Scientist: The target is a MarR family DNA-binding transcriptional regulator from Streptomyces: MDTSETGEPLSPGEQRLWRAFLGWSERATGAVAKGLAAAGVSVPEFEILARLDAAPHGRLGQLALGEDLGWSASRLSHQLTRMSTRGLLAREAAGTGRAVEVALTPQGTDLLRAAQRLHADAVREGFLAGLGEEGRRVLGEVFERG

The starting design is an 88-residue minibinder: NRLYNWFVAMMSELALRRANRAERRLRDRFSDADLAEYARTAEQLDGLLEQMQDVVARGGSVEEINRLNAEFQRKLRRLEALLRKAAQ

Backbone model:
Amino acid sequence: MDTSETGEPLSPGEQRLWRAFLGWSERATGAVAKGLAAAGVSVPEFEILARLDAAPHGRLGQLALGEDLGWSASRLSHQLTRMSTRGLLAREAAGTGRAVEVALTPQGTDLLRAAQRLHADAVREGFLAGLGEEGRRVLGEVFERG
Amino acid sequence: NRLYNWFVAMMSELALRRANRAERRLRDRFSDADLAEYARTAEQLDGLLEQMQDVVARGGSVEEINRLNAEFQRKLRRLEALLRKAAQ
């Protein structure tokens, strides 16, 4: 097949690889969601907790958090309220302005740590286990180039 | 097909996240009316995305995903138009 033109169909081998990637990705992300659910954490909750943990002192401006996640203001506000009610985070005035900061609580940190372990198990079983040492090395090289 | 539906839902979420990031960068350039319209439309897109995710979870049909995606794309184009206006 001539691959020099835009819009050329994928070869059968290319099609198989692409579909395998989609299937593997769907299974891996599904395994992660299931593992987090076992810790009592949804994927959206994990995303927020992880970003807060990565921020200095476990604190991040609400505007910056929303920008990082790419969430609508309504979705973010709803999610933060639910997580605050669960005691996982708190919203606080930032300095002297009207800015709102979101801060991880000790309870939120503990939940994140438990969820991270189940997340790691899910990644290992659902994504890494099928690769072997060479597969991990090759994919690492590919991801670093791209 | 399950993988197709999953992929459409995933790409829709990524597109909405990109639009929302652009809105936050351009927020001070929106009129109050346009910002309210953006917020309303983005909330509707959140709802459509939830419906797409439900279709994926229950193994729904390609026809269901395509219908939801057509509506999603119409509303996404409205958000993009508001973003272009703000960027002028």
């Amino acid at each position: 097949m001539d691959t020099s033109e835009t819009g050329e169909p994928l070869s059968p081998g290319e099609q198989r690889l692409w579909r395998a990637f989609l299937g593997w990705s769907e299974r891996a992300t599904g395994a992660v969601a299931k593992g987090l659910a076992a810790a009592g954490v949804s994927v959206p909750e994990f995303e927020i907790l992880a970003r807060l943990d990565a921020a200095p002192h476990g604190r991040l401006g609400q505007l910056a958090l929303g920008e990082d996640l790419g969430w609508s203001a309504s979705r973010l506000s709803h999610q933060l309220t639910r997580m605050s009610t669960r005691g996982l985070l708190a919203r606080e005035a930032a300095g002297t302005g009207r800015a709102v900061e979101v801060a991880l609580t000790p309870q939120g940190t503990d939940l994140l740590r438990a969820a991270q372990r189940l997340h790691a198990d899910a990644v290992r079983e659902g994504f890494l286990a099928g690769l072997g040492e060479e597969g991990r090395r090759v994919l690492g090289e590919v991801f670093e180039r791209g | 097909n399950r993988l197709y539906n999953w992929f459409v839902a995933m790409m829709s979420e990524l597109a909405l996240r990109r639009a929302n990031r652009a809105e936050r960068r351009l927020r001070d350039r929106f009129s109050d009316a346009d910002l309210a319209e953006y917020a309303r439309t983005a909330e509707q897109l959140d709802g459509l995305l939830e419906q797409m995710q439900d279709v994926v979870a229950r193994g729904g049909s390609v026809e269901e995903i395509n219908r939801l995606n057509a509506e999603f794309q119409r509303k996404l184009r409205r958000l993009e138009a508001l973003l272009r206006k703000a960027a002028q």

How does it sit on the target?

Colleague: All structures and outcomes here are computed rather than measured, so read each binding effect as a prediction. On the binder's first helix, Arg2, Leu3, Trp6 and Phe7 lie against the target's helical stretch from Trp18 to Glu26. Farther along, binder Arg17, Asn20, Arg21 and Arg24 meet the region around the target's Gly70 to Ser72 loop. Binder Glu13 pairs with target Arg75, and Asp46, on the binder's second helix, hydrogen-bonds to target Ser72.

Scientist: With that as the baseline, would a binder carrying p.Phe7Glu bind less well?

Colleague: No, it is predicted to bind better. Phe7 rests against target Trp18 and Leu22. Glutamate keeps the Leu22 contact and hydrogen-bonds to Trp18, so the gain may come from giving the indole NH a partner. Glu7 joins the baseline.

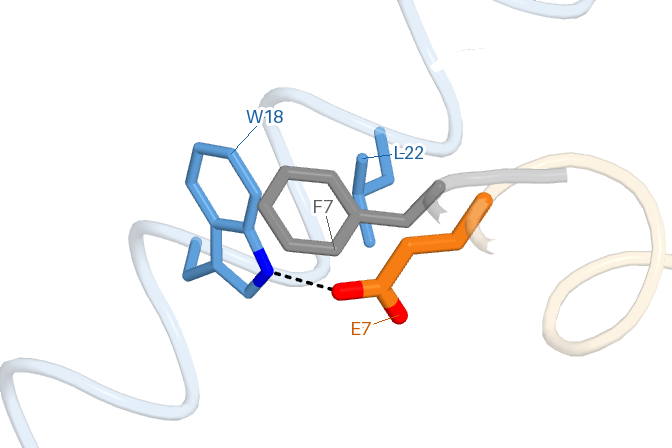
The p.Phe7Glu replacement beside target Trp18 and Leu22, with the old side chain gray, the new one orange and target residues blue. The close-ups each come from a single predicted structure, whose polar contacts are dashed; only those that persist from model to model count as bonds in the text.

Scientist: Were the binder to carry p.Glu7His/p.Arg17Met/p.Arg21Met, how would it fare?

Colleague: Far worse than the baseline, by prediction, with no reliable placement on the target. Arg17 forms a salt bridge with target Glu47, and Arg21 hydrogen-bonds to the backbone of target Glu67 and Asp68. Methionine can do neither, a plausible cause, although Glu7's bond to target Trp18 is also at stake.

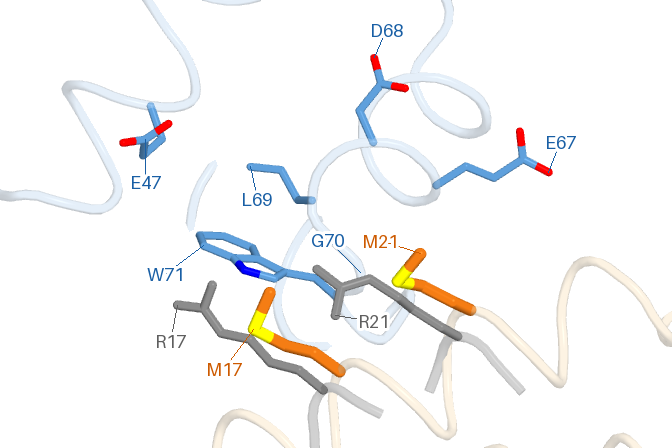
The p.Arg17Met/p.Arg21Met replacements with target Glu47 and Glu67 through Trp71.

Scientist: Does p.Arg2Gly/p.Arg17Ser/p.Asp46Trp raise, lower or preserve binding?

Colleague: It sharply lowers predicted binding, and no dependable pose emerges. The arginines' salt bridges to target Glu26 and Glu47 become impossible, and a bulky ring replaces the aspartate bonded to target Ser72. Any of these could contribute.

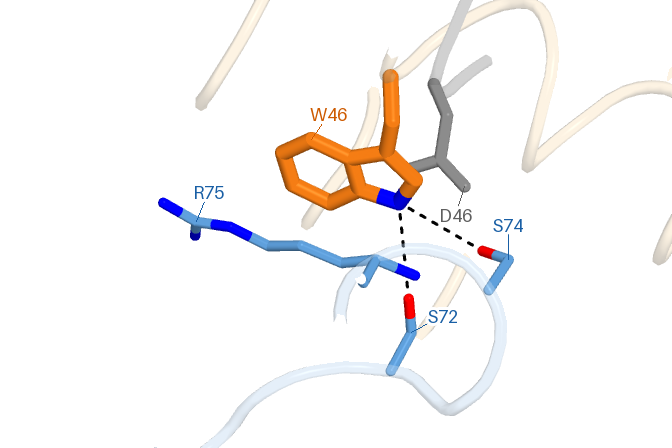
The p.Asp46Trp replacement near target Ser72, Ser74 and Arg75.

Scientist: Suppose I claim p.Ala39Gly makes a better binder. Do you agree?

Colleague: I disagree; it is predicted to be about equal. Neither residue at this second-helix position touches the target steadily. Binder Trp6 picks up a hydrogen bond to target Ser25 and contact with Thr29, without evident benefit. The baseline keeps Ala39.

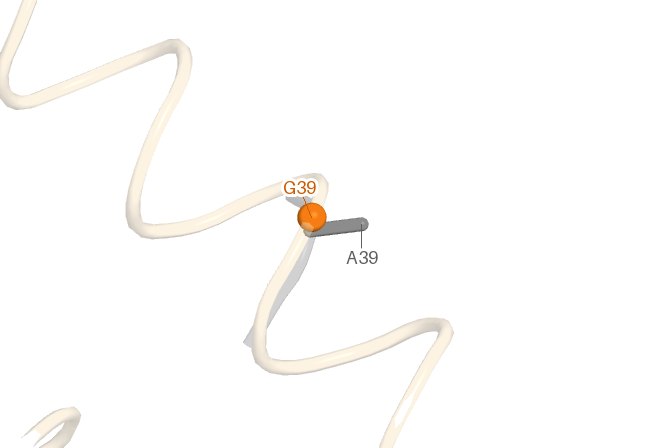
The p.Ala39Gly replacement, with no target residue close enough to draw.

Scientist: What happens if I introduce p.Glu7Trp/p.Asn20Leu/p.Arg24Asn?

Colleague: Computed binding falls steeply, leaving the pose uncertain. Asn20 and Arg24 hydrogen-bond to the target backbone at Gly70 and Trp71, respectively. Leucine's side chain cannot hydrogen-bond, and asparagine may be too short to stand in for arginine. Glu7's carboxylate goes too, so the blame cannot be assigned.

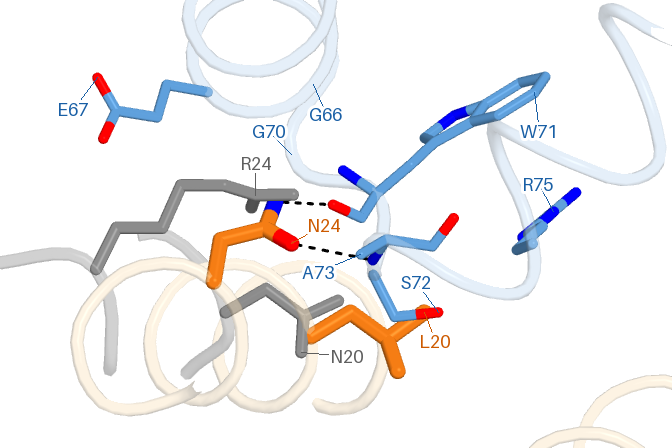
The p.Asn20Leu/p.Arg24Asn replacements around target Gly66, Glu67 and Gly70 through Ser72.

Scientist: Would p.Arg17Phe alone bind less well than the baseline?

Colleague: Yes, far less well in the prediction, which finds no convincing bound arrangement. Arg17 lies against target Gly70 and pairs with Glu47, despite the target's positive Arg75 nearby. Phenylalanine offers bulk without charge or hydrogen-bond donors, which suggests that arginine's polar tip is what matters.

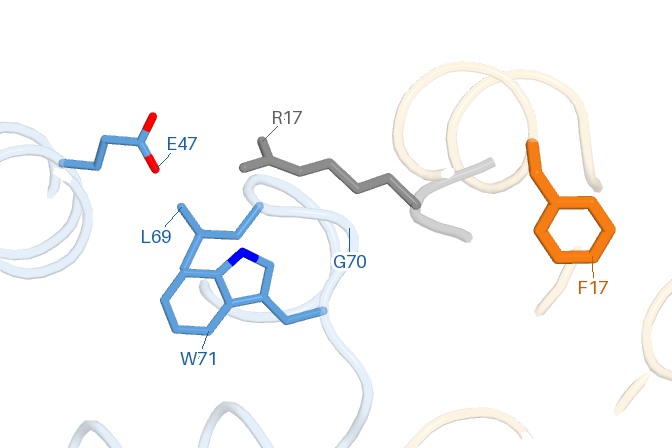
The p.Arg17Phe variant laid onto the earlier design's pose, with target Glu47, Leu69, Gly70 and Trp71.

Scientist: How would the binder fare with p.Glu43Gln?

Colleague: It is expected to be on par with the baseline. Both side chains rest against target Ser74, so the charge seems dispensable for that contact. Glu43 stays.

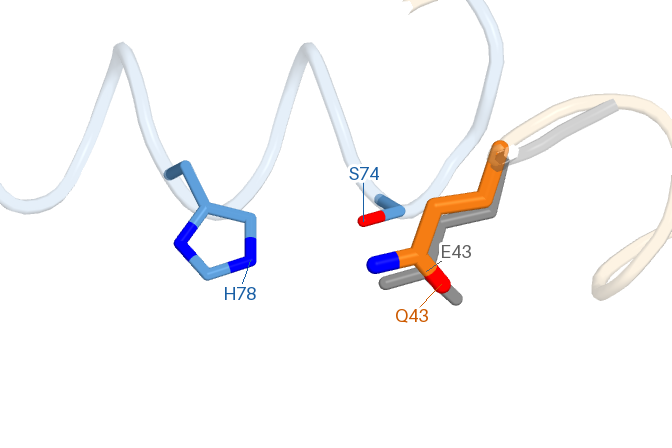
The p.Glu43Gln replacement beside target Ser74 and His78.

Scientist: Does p.Leu3Gln raise, lower or preserve binding?

Colleague: It lowers modelled binding. Leu3 fits against target Gly23 and Glu26, whereas glutamine touches target Leu22 and hydrogen-bonds to the Arg19 backbone. Glycine leaves room on a helix surface for a nonpolar partner, and the new bond perhaps fails to repay the loss of that fit.

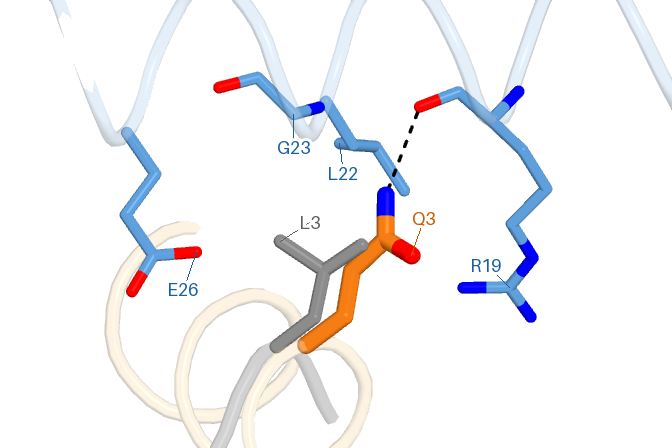
The p.Leu3Gln replacement with target Arg19, Leu22, Gly23 and Glu26.

Scientist: My claim is that p.Trp6Phe/p.Arg24Tyr/p.Ala39Gly makes a better binder. Agree or disagree?

Colleague: Agree, it is predicted to bind far better, and all three replacements enter the baseline. Tyr24 keeps arginine's contacts with target Gly66 and Glu67 and its bond to the Trp71 backbone, while also reaching target Leu63. Phe6 still touches target Ser25 and Glu26 but gives up Leu22. Gly39 has no steady contact, and binder Glu13 loses its salt bridge to target Arg75. Tyrosine's combination of nonpolar ring and hydroxyl is an attractive explanation, especially as Gly39 alone changes little, but this round does not isolate it.

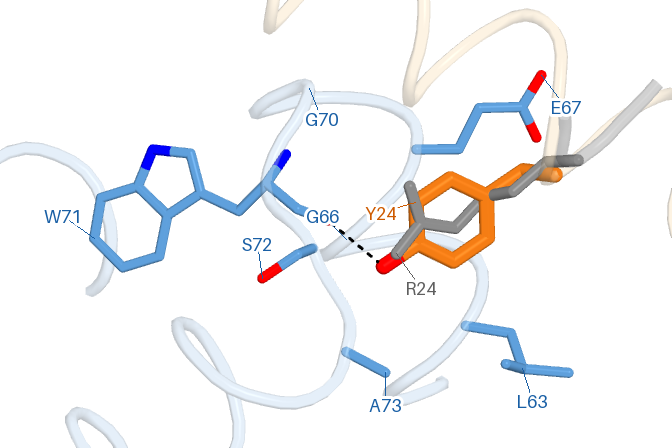
The p.Arg24Tyr replacement among target Leu63, Gly66, Glu67 and Trp71.

Scientist: If I introduce p.Asn20Thr/p.Tyr24Ala/p.Asp46Ser, what happens to binding?

Colleague: It is predicted to decrease greatly. Thr20 stays against target Gly70 and Trp71 but loses the backbone bond and the Ser72 contact. Ala24 touches only target Glu67. Ser46 preserves aspartate's contacts with target Ser72 and Arg75, and binder Leu3 shifts from target Leu22 to Gly23 and Glu26. The losses at binder positions 20 and 24 look the likeliest causes.

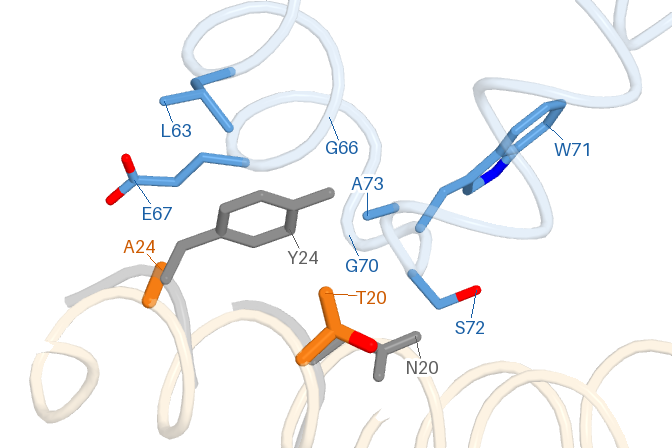
The p.Asn20Thr/p.Tyr24Ala replacements with target Leu63, Glu67 and Gly70 through Ser72.

Scientist: Would p.Glu13Gln/p.Arg17Leu/p.Arg25Asp bind less well than the baseline?

Colleague: Yes, the computed drop is large. Leu17 only grazes target Leu69 and Gly70, losing arginine's salt bridge to Glu47 and its bond to the Leu69 backbone. Asp25 puts a negative charge near target Glu67, which Arg25 merely brushes, and Gln13 loses a faint contact with target Arg75. Lost pairing and added repulsion may both count.

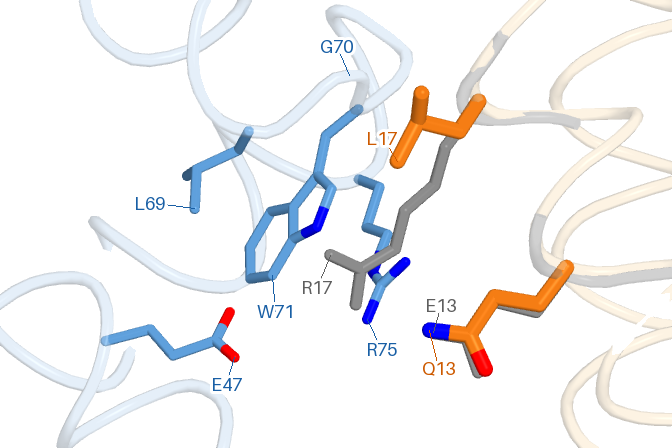
The p.Glu13Gln/p.Arg17Leu replacements near target Glu47, Leu69, Gly70 and Arg75.

Scientist: Were it to carry p.Leu3Ser/p.Phe6Trp/p.Leu14Phe, how would it compare?

Colleague: About level in the prediction, so the baseline stands. Ser3 retains little of leucine's contact with target Leu22. Trp6 adds contact with target Leu22 and Thr29, plus hydrogen bonds to Ser25 and the Leu22 backbone. Binder position 14 has no steady contact either way. A gain might offset a loss, or each effect might be small.

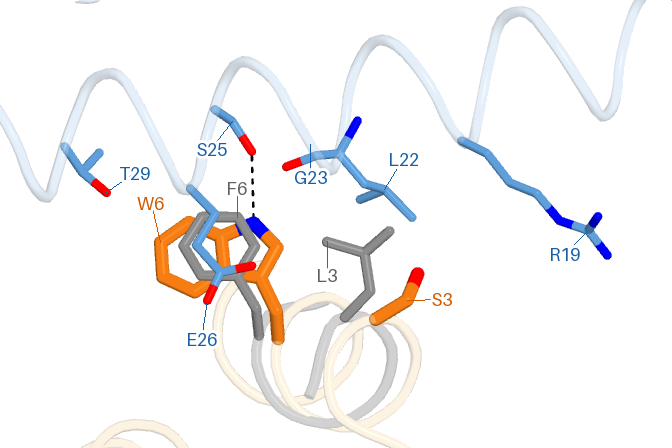
The p.Leu3Ser/p.Phe6Trp replacements along target Leu22, Ser25, Glu26 and Thr29.

Scientist: Is binding raised, lowered or preserved by p.Phe6Trp/p.Glu43Arg/p.Asp46Glu?

Colleague: Predicted binding is preserved, and none of these is carried forward. Trp6 again covers more of the target helix and bonds to its Ser25. Arg43 makes only glancing contact with target Ser74, while Glu46 keeps aspartate's bond to target Ser72 and contact with Arg75. Once more, tryptophan's extra contacts come with no net gain.

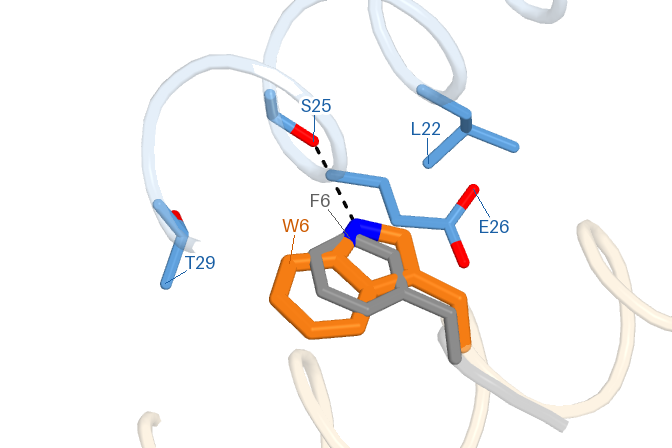
The p.Phe6Trp replacement against target Leu22, Ser25, Glu26 and Thr29.

Scientist: Say I claim p.Arg2Asp beats the baseline. Do you agree?

Colleague: No, modelled binding is about equal, and Arg2 stays. Aspartate loses the salt bridge to target Glu26 and finds no steady partner, while binder Leu3 gains contact with target Gly23. A salt bridge at a helix end may be too exposed and mobile to contribute much.

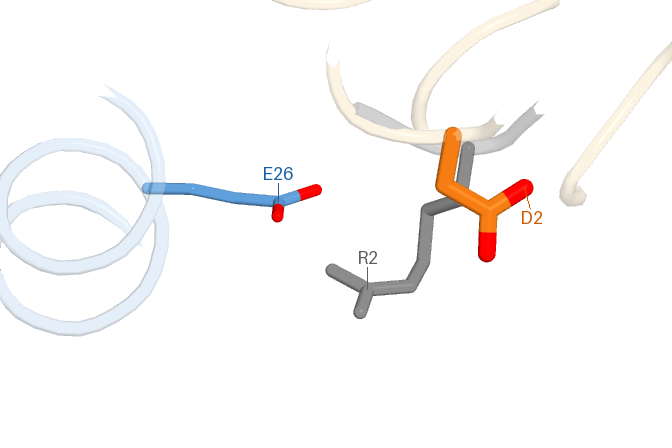
The p.Arg2Asp replacement with target Glu26.

Scientist: What happens to binding with p.Glu7Ile/p.Asn20Leu/p.Arg21Lys?

Colleague: It is expected to fall heavily, and the binder cannot be placed with confidence. Isoleucine and leucine cannot supply the side-chain bonds to target Trp18 and Gly70. Lysine keeps the charge but may not reproduce the way Arg21's broad guanidinium group bonds to the backbone of target Glu67, Asp68 and Leu69. Their separate effects are unknown.

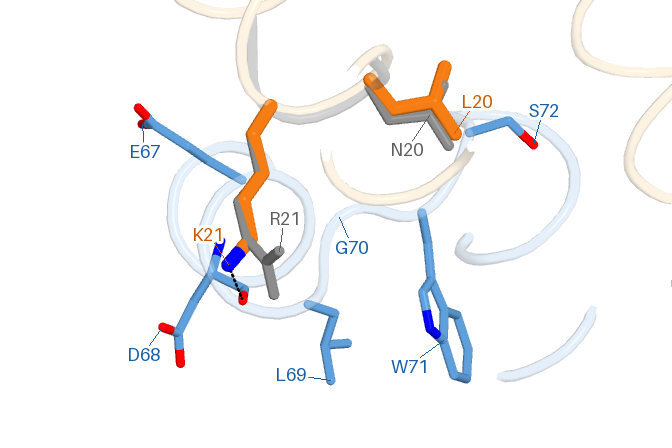
The p.Asn20Leu/p.Arg21Lys replacements beside target Glu67 through Ser72.

Scientist: Would p.Met11Tyr/p.Arg17Pro/p.Arg21Leu bind less well?

Colleague: Yes, much less well by prediction, with no trustworthy pose to inspect. Both arginines that grip the target backbone before Gly70 are removed, and proline may also distort the binder's helix. Met11 lies against target Trp18, but whether tyrosine fits there remains open.

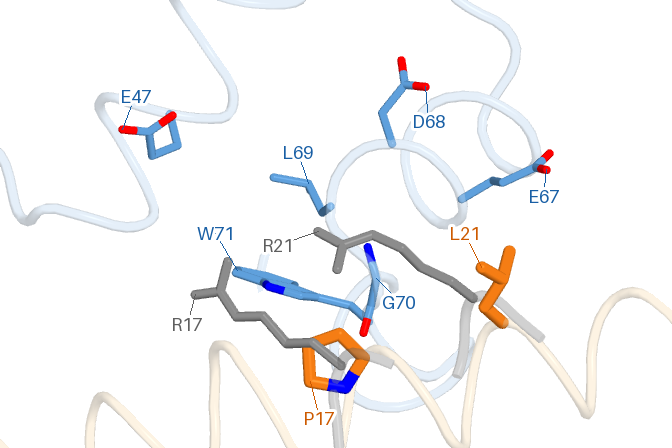
The p.Arg17Pro/p.Arg21Leu replacements with target Glu47 and Glu67 through Trp71.

Scientist: How would p.Glu7Asn/p.Arg17Gln/p.Tyr24Phe fare?

Colleague: It is predicted to do worse than the baseline. Asn7 touches target Leu22 but loses Trp18. Gln17 stays on target Gly70 without the links to Glu47 and Leu69. Phe24 keeps target Leu63 and Glu67, but loses Gly66 and, lacking a hydroxyl, the Trp71 backbone bond. Each keeps some packing and sheds polar bonding, which probably explains the decline.

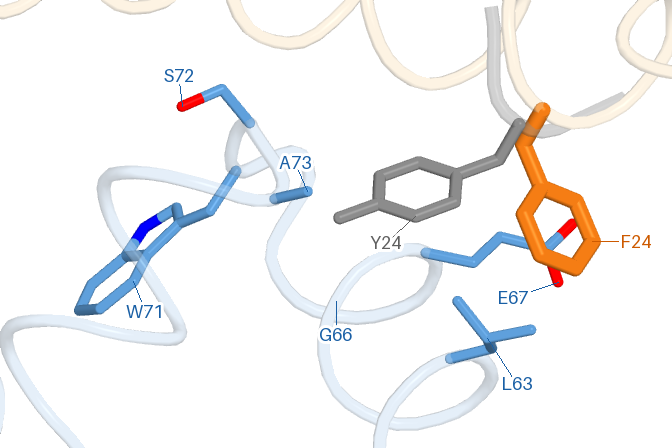
The p.Tyr24Phe replacement near target Leu63, Gly66, Glu67 and Trp71.

Scientist: Which design comes out best overall?

Colleague: The one carrying p.Trp6Phe/p.Phe7Glu/p.Arg24Tyr/p.Ala39Gly. It is predicted to bind far better than the start, with a confidently modelled interface.

Its sequence is: NRLYNFEVAMMSELALRRANRAEYRLRDRFSDADLAEYGRTAEQLDGLLEQMQDVVARGGSVEEINRLNAEFQRKLRRLEALLRKAAQ

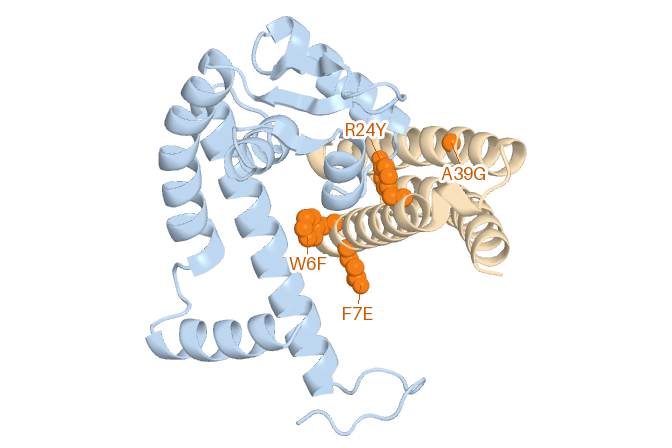
The whole final complex, with the target pale blue, the binder pale orange and the side chains that differ from the start as orange spheres.

Scientist: So what does this target want from a binder?

Colleague: The predictions favor a helix that hydrogen-bonds to the backbone in and beside the target's Gly70 to Ser72 loop. Binder Arg17, which also pairs with target Glu47, has the clearest support. Asn20 and Arg21 appear to suit that backbone, and Tyr24 combines a backbone bond with a ring against target Leu63, though evidence for these three comes only from combined replacements. At the target's Trp18 to Glu26 stretch, the predictions favor a hydrogen-bond acceptor, glutamate, at binder position 7 and leucine over glutamine at position 3.

There seems to be more freedom elsewhere on the binder: phenylalanine or tryptophan at 6, either acidic residue at 46, and some variation at 2, 39 and 43. The predictions argue against trading the loop-facing side chains for shorter or purely nonpolar ones and, more tentatively, against placing a negative charge beside target Glu67.